Engineer: The target is large ribosomal subunit protein eL22: MTSKTVAKGGSAKTNKKAPQKQKYIIDASSPSRDSIFDSAAFEKFLHDKIKINGRPGQLGDVVTITRSDDHKITITTSTHVFSKRYMKYLTKKFMKKKKIRDWLRVVSTDPHSYEIRYFNISNEAEDDEEE

The starting nanobody, numbered sequentially along its chain, is: DVQLVESGGGSVQAGGSLRLSCAASGKTRGIFYYGWFRQAPGKEREGVAAGLVVLGKTYYADSVKGRFTVSLDNAENTVYLQMNSLKPEDTALYYCAATLRYTKRPLLPEEYGYWGQGTQVTVSS

The predicted pose of the binder on its target:
Amino acid sequence: MTSKTVAKGGSAKTNKKAPQKQKYIIDASSPSRDSIFDSAAFEKFLHDKIKINGRPGQLGDVVTITRSDDHKITITTSTHVFSKRYMKYLTKKFMKKKKIRDWLRVVSTDPHSYEIRYFNISNEAEDDEEE
Amino acid sequence: DVQLVESGGGSVQAGGSLRLSCAASGKTRGIFYYGWFRQAPGKEREGVAAGLVVLGKTYYADSVKGRFTVSLDNAENTVYLQMNSLKPEDTALYYCAATLRYTKRPLLPEEYGYWGQGTQVTVSS
Repeated sequence: MTSKTVAKGGSAKTNKKAPQKQKYIIDASSPSRDSIFDSAAFEKFLHDKIKINGRPGQLGDVVTITRSDDHKITITTSTHVFSKRYMKYLTKKFMKKKKIRDWLRVVSTDPHSYEIRYFNISNEAEDDEEE
Repeated sequence: DVQLVESGGGSVQAGGSLRLSCAASGKTRGIFYYGWFRQAPGKEREGVAAGLVVLGKTYYADSVKGRFTVSLDNAENTVYLQMNSLKPEDTALYYCAATLRYTKRPLLPEEYGYWGQGTQVTVSS
């Protein structure tokens, strides 16, 4: 099996020359207040699944994850380490693991934010899976 | 494109029991609620019971609490209404309904977009 983790474990995958702080917000407020989305479990999932230098759970000072009282998850980085799309991927992975994917979707609300919304028929153009 | 087929209606004496079934087919993925509704002649359709699929939470009209139980068989996409201690006032055409929309008011008929044809329940005194 050709492992993608062998040669690609370094933190310099994006190869950006200038370090830049990143901030992403995932707003899970609506379904979390209804007890459908467990925002505390999501915070822990991100902490455990985000890899720095191939090591999960060792975010150190590079990545900070916080959760507000209104169920907004903020991910702050000291340097460029991952994309907004990586945050969407992890969010969808969490939703699949918790078997809530059929009722919730992840919507980009601005260049640095996602909102978790209830699925409805009128938004047929939004797919669960890109590609 | 959700199709709902009710069964289990009939005639019983007051105090008796009936169990209604509703088989769902088609694009059932993502249904938030199944609901049971009823309409007696000359009256408006009213909510009886509903179930939130993702959490299994149930909702009942005050008039049926303690007598009716809604349940869901996830494997068969079938929802049931167990009706015990039936009264003549329960006589109505009973409908199964489904909605793909989250709502905090799952006993309101206007929240539902898919409806069965109904099954008659008649309770004689």

Analyst: All structures and binding effects here are computed, not measured, and may be mistaken.

Engineer: What does changing the binder's phenylalanine 32 to methionine do?

Analyst: Predicted affinity falls. In CDR1, Phe32 rests against the target's Trp103 and Tyr118. Methionine reaches both, but the pose shifts, suggesting that a flexible chain fits these aromatics less well than a flat ring. We keep the starting design.

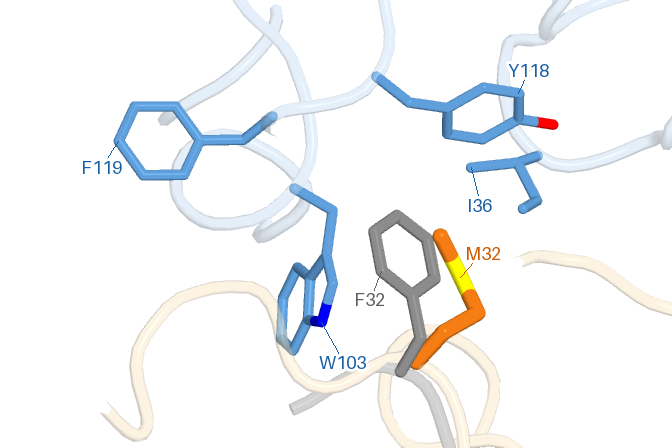
Phenylalanine 32 to methionine near the target's Trp103 and Tyr118, with the old side chain gray, the new one orange and target residues blue. Here and below, any dashes link polar atoms that lie close in one sampled model; the description keeps to bonds found in a majority of the models.

Engineer: And lysine 104 to serine, in CDR3?

Analyst: This mutant is predicted to bind worse. Lys104 forms a salt bridge with the target's Asp34, whereas the serine version cannot be placed reliably. Serine is probably too short to reach that carboxylate.

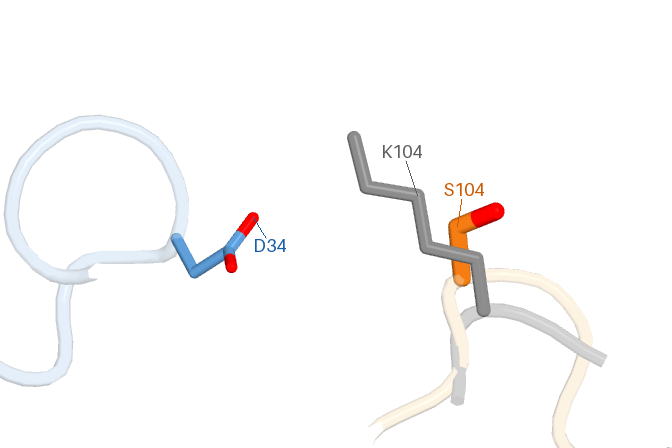
Lysine 104 to serine, with the target's Asp34.

Engineer: What about glycine 30 to lysine, in CDR1?

Analyst: The calculation disfavors it. Gly30 only grazes the target's Asp102 and Trp103, and with lysine the binding arrangement becomes uncertain. There may be little room for a side chain, even one that could pair with aspartate.

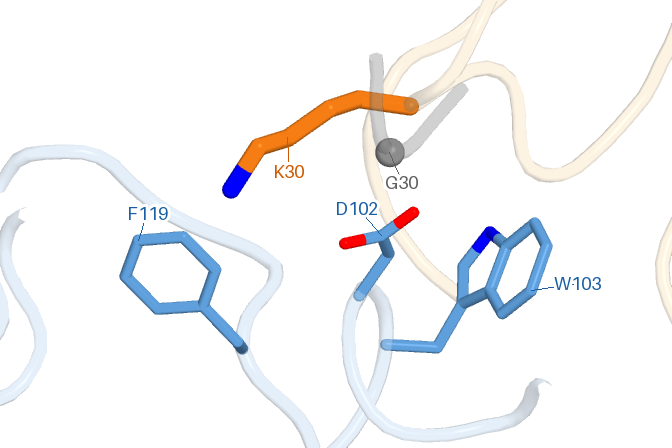
Glycine 30 to lysine beside the target's Asp102 and Trp103.

Engineer: How does phenylalanine 32 to leucine fare?

Analyst: Predicted affinity falls sharply, and no dependable pose emerges. Leucine is hydrophobic but lacks the broad face that Phe32 offers the target's Trp103 and Tyr118, so hydrophobicity alone seems insufficient.

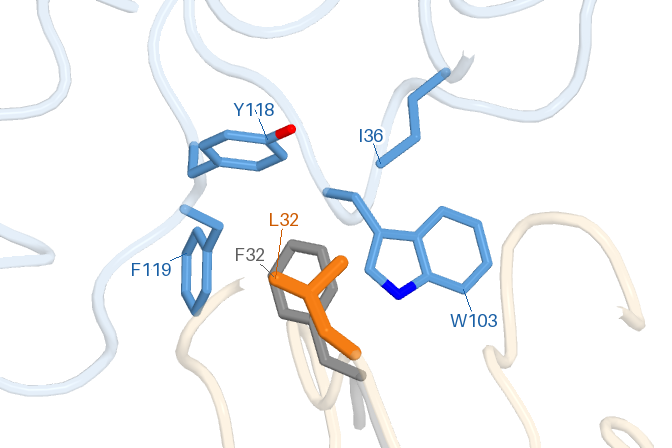
Phenylalanine 32 to leucine near the target's Trp103 and Tyr118.

Engineer: In CDR2, what happens with valine 54 to phenylalanine?

Analyst: It is expected to reduce affinity greatly. Val54 nestles against a hydrophobic patch made of the target's Ile36, Ile100 and Trp103. The mutant's placement is unclear, but a ring plausibly crowds a space that suits valine.

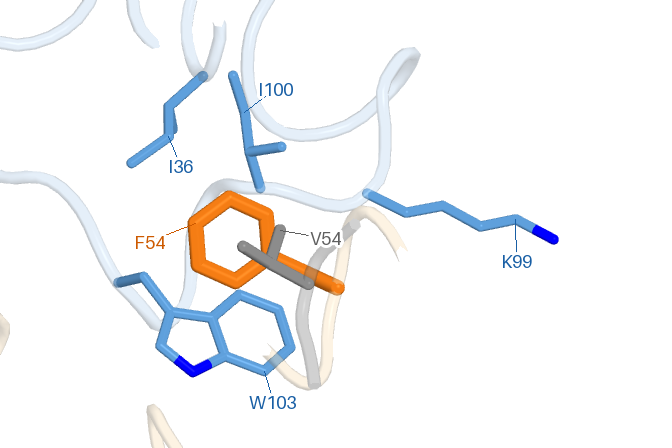
Valine 54 to phenylalanine among the target's Ile36, Ile100 and Trp103.

Engineer: And arginine 29 to tyrosine, in CDR1?

Analyst: That is strongly disfavored by the calculation. Arg29 lies against the target's Asp102 and makes a salt bridge with it. Tyrosine cannot supply the positive charge, which may be why the complex has no well-defined pose.

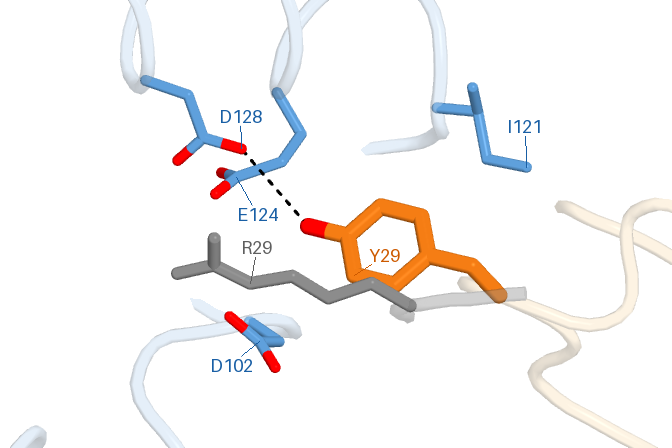
Arginine 29 to tyrosine near the target's Asp102.

Engineer: What does phenylalanine 32 to isoleucine give?

Analyst: A mutant predicted to bind much worse, with no trustworthy geometry. Isoleucine branches close to the backbone and probably cannot cover the target's Trp103 and Tyr118 as the ring does.

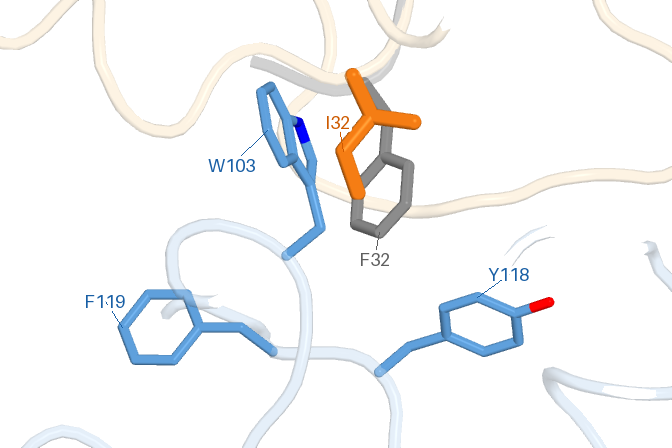
Phenylalanine 32 to isoleucine, overlaid on the earlier pose near the target's Trp103 and Tyr118.

Engineer: How about isoleucine 31 to threonine, in CDR1?

Analyst: Predicted affinity is essentially unchanged. Ile31 hydrogen-bonds to the target's Trp103 through its backbone, and Thr31 keeps that bond. Both side chains branch at the beta carbon, so they may support a similar loop shape. With no gain, isoleucine stays.

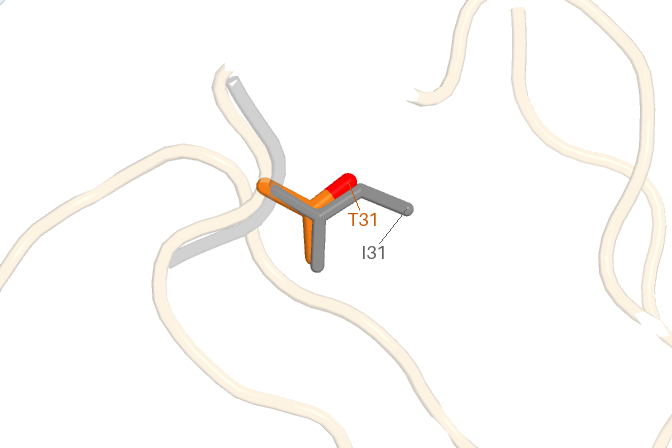
Isoleucine 31 to threonine, with no target residue near enough to draw.

Engineer: And arginine 29 to phenylalanine?

Analyst: Predicted affinity drops steeply, and the binder's position becomes doubtful. A nonpolar ring offers the target's Asp102 neither charge nor a hydrogen-bond donor, so the lost salt bridge is a likely cause.

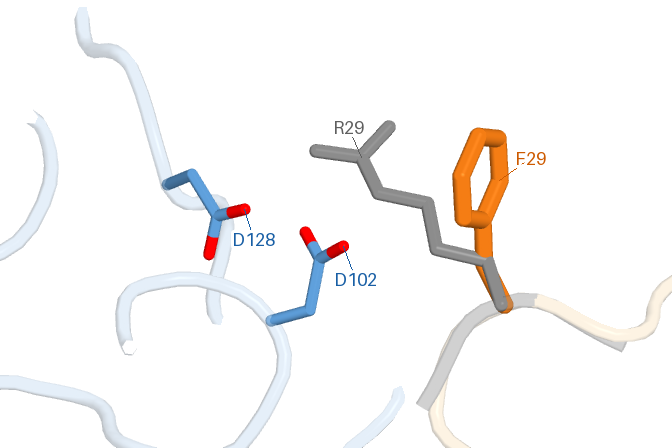
Arginine 29 to phenylalanine, superposed on the earlier pose near the target's Asp102.

Engineer: In CDR3, what about tyrosine 102 to glycine?

Analyst: The calculation disfavors it heavily. The binder's Tyr102 hydrogen-bonds to the target's Asp34 and presses against Asp34, Ile36 and Tyr118. Glycine removes that whole side chain and may loosen the loop too. No convincing pose remains.

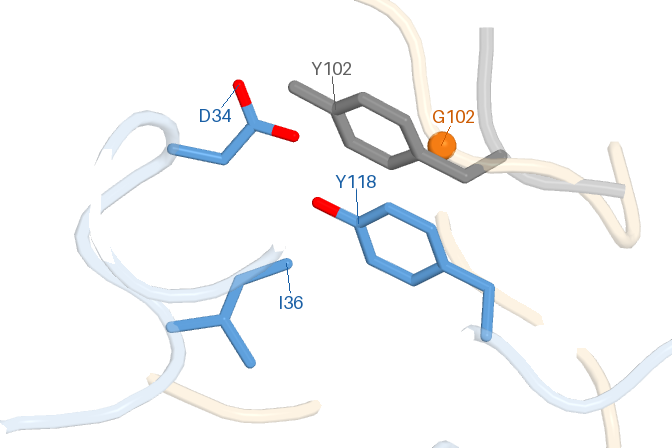
Tyrosine 102 to glycine, with the target's Asp34, Ile36 and Tyr118.

Engineer: What comes of valine 54 to tryptophan?

Analyst: It is predicted to bind far worse, and its docking is unresolved. As with phenylalanine, the likeliest reading is too much bulk against the target's Ile36, Ile100 and Trp103.

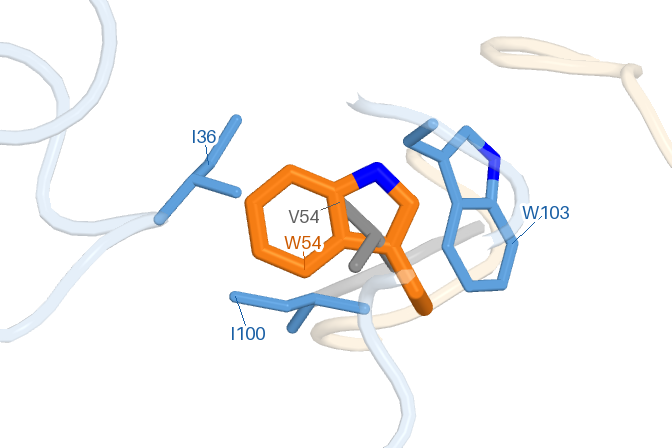
Valine 54 to tryptophan, set on the earlier pose beside the target's Ile36, Ile100 and Trp103.

Engineer: And arginine 29 to methionine?

Analyst: A large loss of affinity is expected, again without a reliable pose. Methionine is long and flexible like arginine, but neutral. Together with the aromatic substitutions, this suggests that the charge facing the target's Asp102 matters.

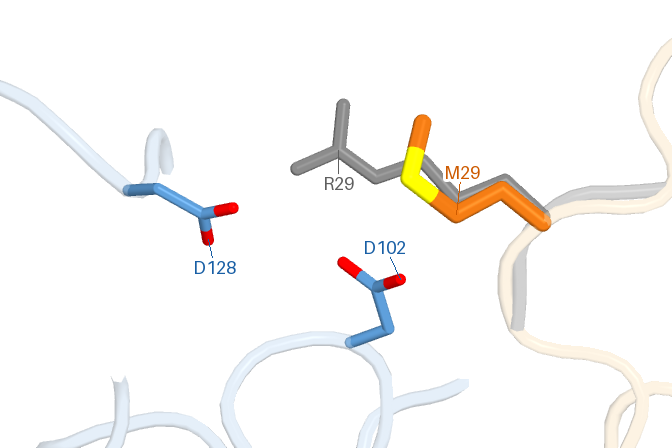
Arginine 29 to methionine, overlaid on the earlier pose near the target's Asp102.

Engineer: How does glycine 30 to alanine do?

Analyst: Predicted affinity falls, and the pose is uncertain. Glycine's faint contact with the target's Asp102 and Trp103 hardly explains this. Since even a methyl group is disfavored, the loop may need glycine's small size or backbone freedom.

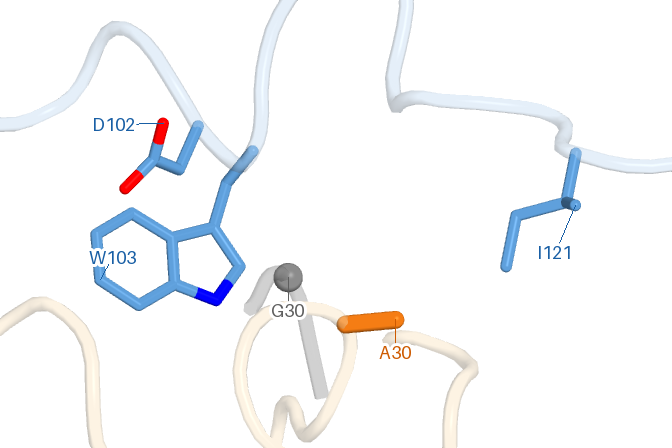
Glycine 30 to alanine beside the target's Asp102 and Trp103.

Engineer: What about tyrosine 102 to glutamate?

Analyst: This mutant is predicted to bind much worse and cannot be positioned with confidence. It gives up the ring that meets the target's Ile36 and Tyr118, and its negative charge would probably repel the target's Asp34.

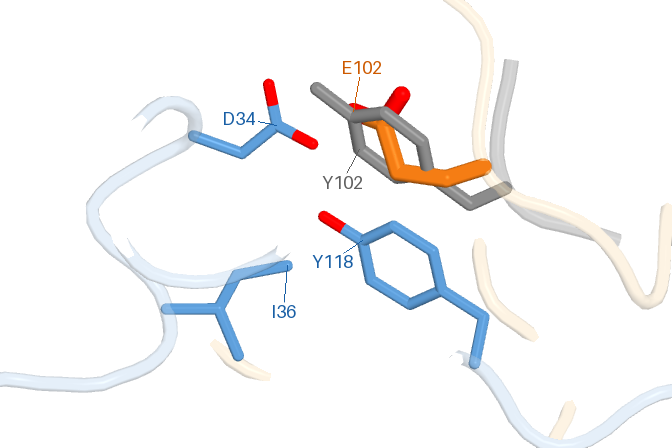
Tyrosine 102 to glutamate near the target's Asp34, Ile36 and Tyr118.

Engineer: And isoleucine 31 to alanine?

Analyst: Predicted affinity falls a long way, leaving no clear pose. The contacts don't explain it, because alanine could make the same backbone bond to the target's Trp103. As threonine is tolerated, a branched side chain may help hold CDR1 in shape.

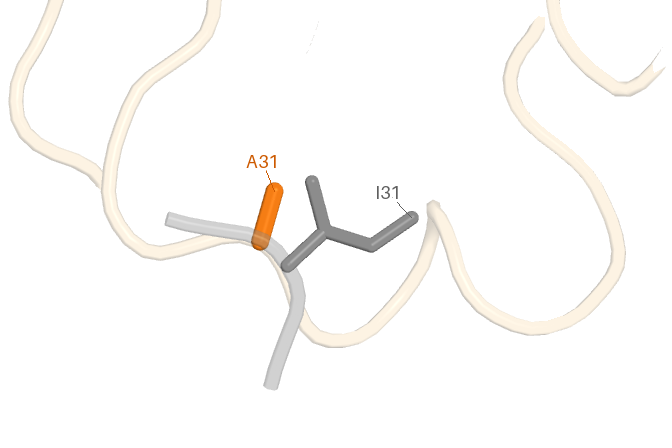
Isoleucine 31 to alanine, with no target residue within drawing range.

Engineer: What is the effect of phenylalanine 32 to glutamine?

Analyst: It is expected to reduce affinity severely, and the modelled complex is unreliable. A polar amide presumably makes a poor substitute for a ring against the target's Trp103 and Tyr118. The best design so far is still the starting one.

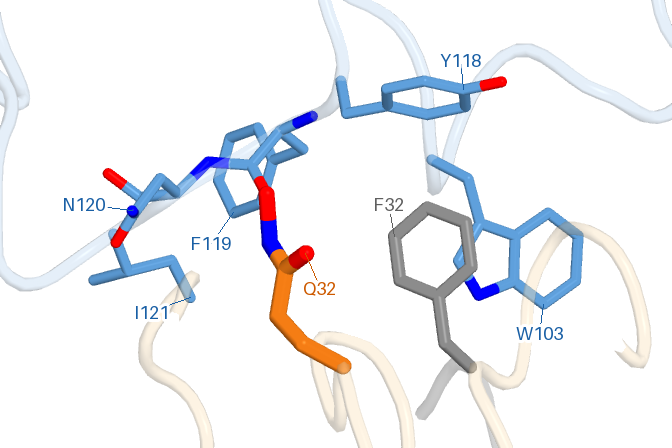
Phenylalanine 32 to glutamine near the target's Trp103 and Tyr118.

Engineer: How about lysine 104 to histidine?

Analyst: Predicted affinity rises. The salt bridge to the target's Asp34 becomes a hydrogen bond, and in CDR2 the binder's Leu55 gains contact with the target's Ser35. Given the serine result, reaching Asp34 with a polar group seems to matter more than a full charge. This becomes the best design so far.

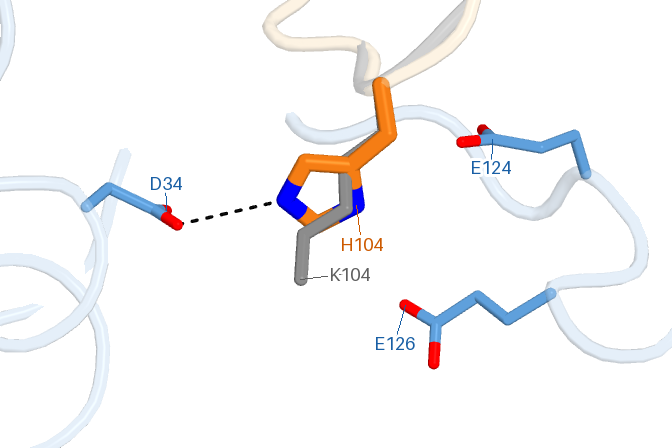
Lysine 104 to histidine near the target's Asp34 and Glu124, with the old binder laid onto the new pose.

Engineer: With His104 in place, what does arginine 101 to threonine do?

Analyst: The mutant is predicted to bind better than the best design so far. In CDR3, Arg101 merely brushes the target's Asn120 and Ser122, whereas Thr101 sits against Asn120, Ile121 and Ser122. The binder's His104 now also packs against the target's Asp34. A compact side chain may let the loops draw closer, and this substitution is kept.

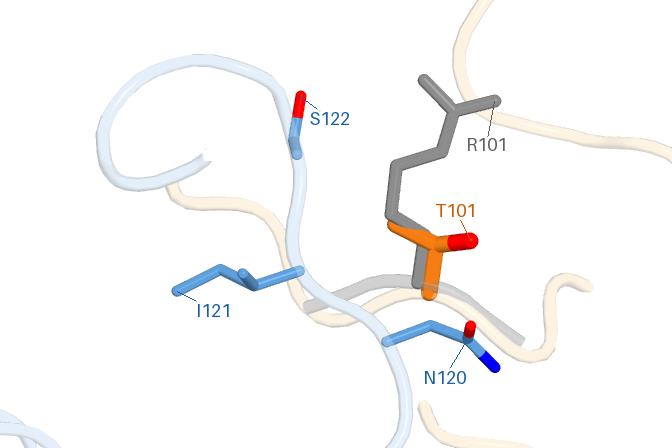
Arginine 101 to threonine beside the target's Asn120, Ile121 and Ser122.

Engineer: Which design is best overall?

Analyst: The one combining lysine 104 to histidine with arginine 101 to threonine. It is predicted to bind far better than the start, though confidence in its interface is only moderate. Its sequence is: DVQLVESGGGSVQAGGSLRLSCAASGKTRGIFYYGWFRQAPGKEREGVAAGLVVLGKTYYADSVKGRFTVSLDNAENTVYLQMNSLKPEDTALYYCAATLTYTHRPLLPEEYGYWGQGTQVTVSS

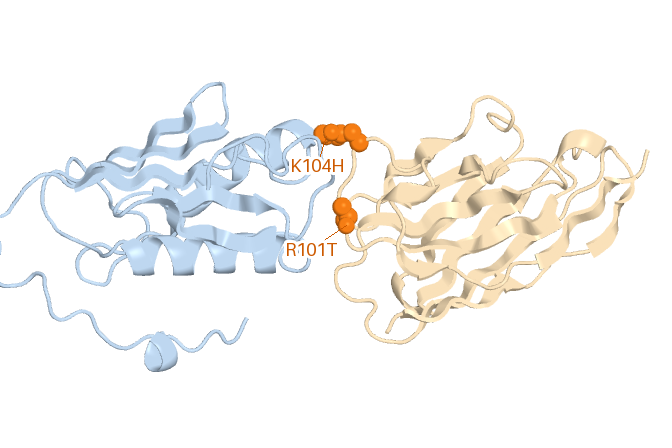
The final complex, with the target pale blue, the binder pale orange and the substituted side chains as orange spheres.

Engineer: So what does this target want from a binder?

Analyst: The predictions favor close-fitting cover for its hydrophobic patch. The binder's Phe32 supplies a ring against the target's Trp103 and Tyr118, while compact Val54 meets Ile36, Ile100 and Trp103, flanked by the binder's Val53 and Leu55.

They also favor partners for the target's acidic residues: positively charged Arg29 for Asp102, and hydrogen-bonding Tyr102 and His104 for Asp34. In CDR3, a compact threonine at 101 suits the target's loop from Asn120 to Ser122, where the binder's Tyr102 also makes backbone hydrogen bonds. In CDR1, they prefer glycine at 30 and a beta-branched residue at 31.

On the binder, the calculations argue against neutral replacements at 29, side chains at 30, alanine at 31, nonaromatic residues at 32, bulky rings at 54, glycine or glutamate at 102, and a residue as short as serine at 104.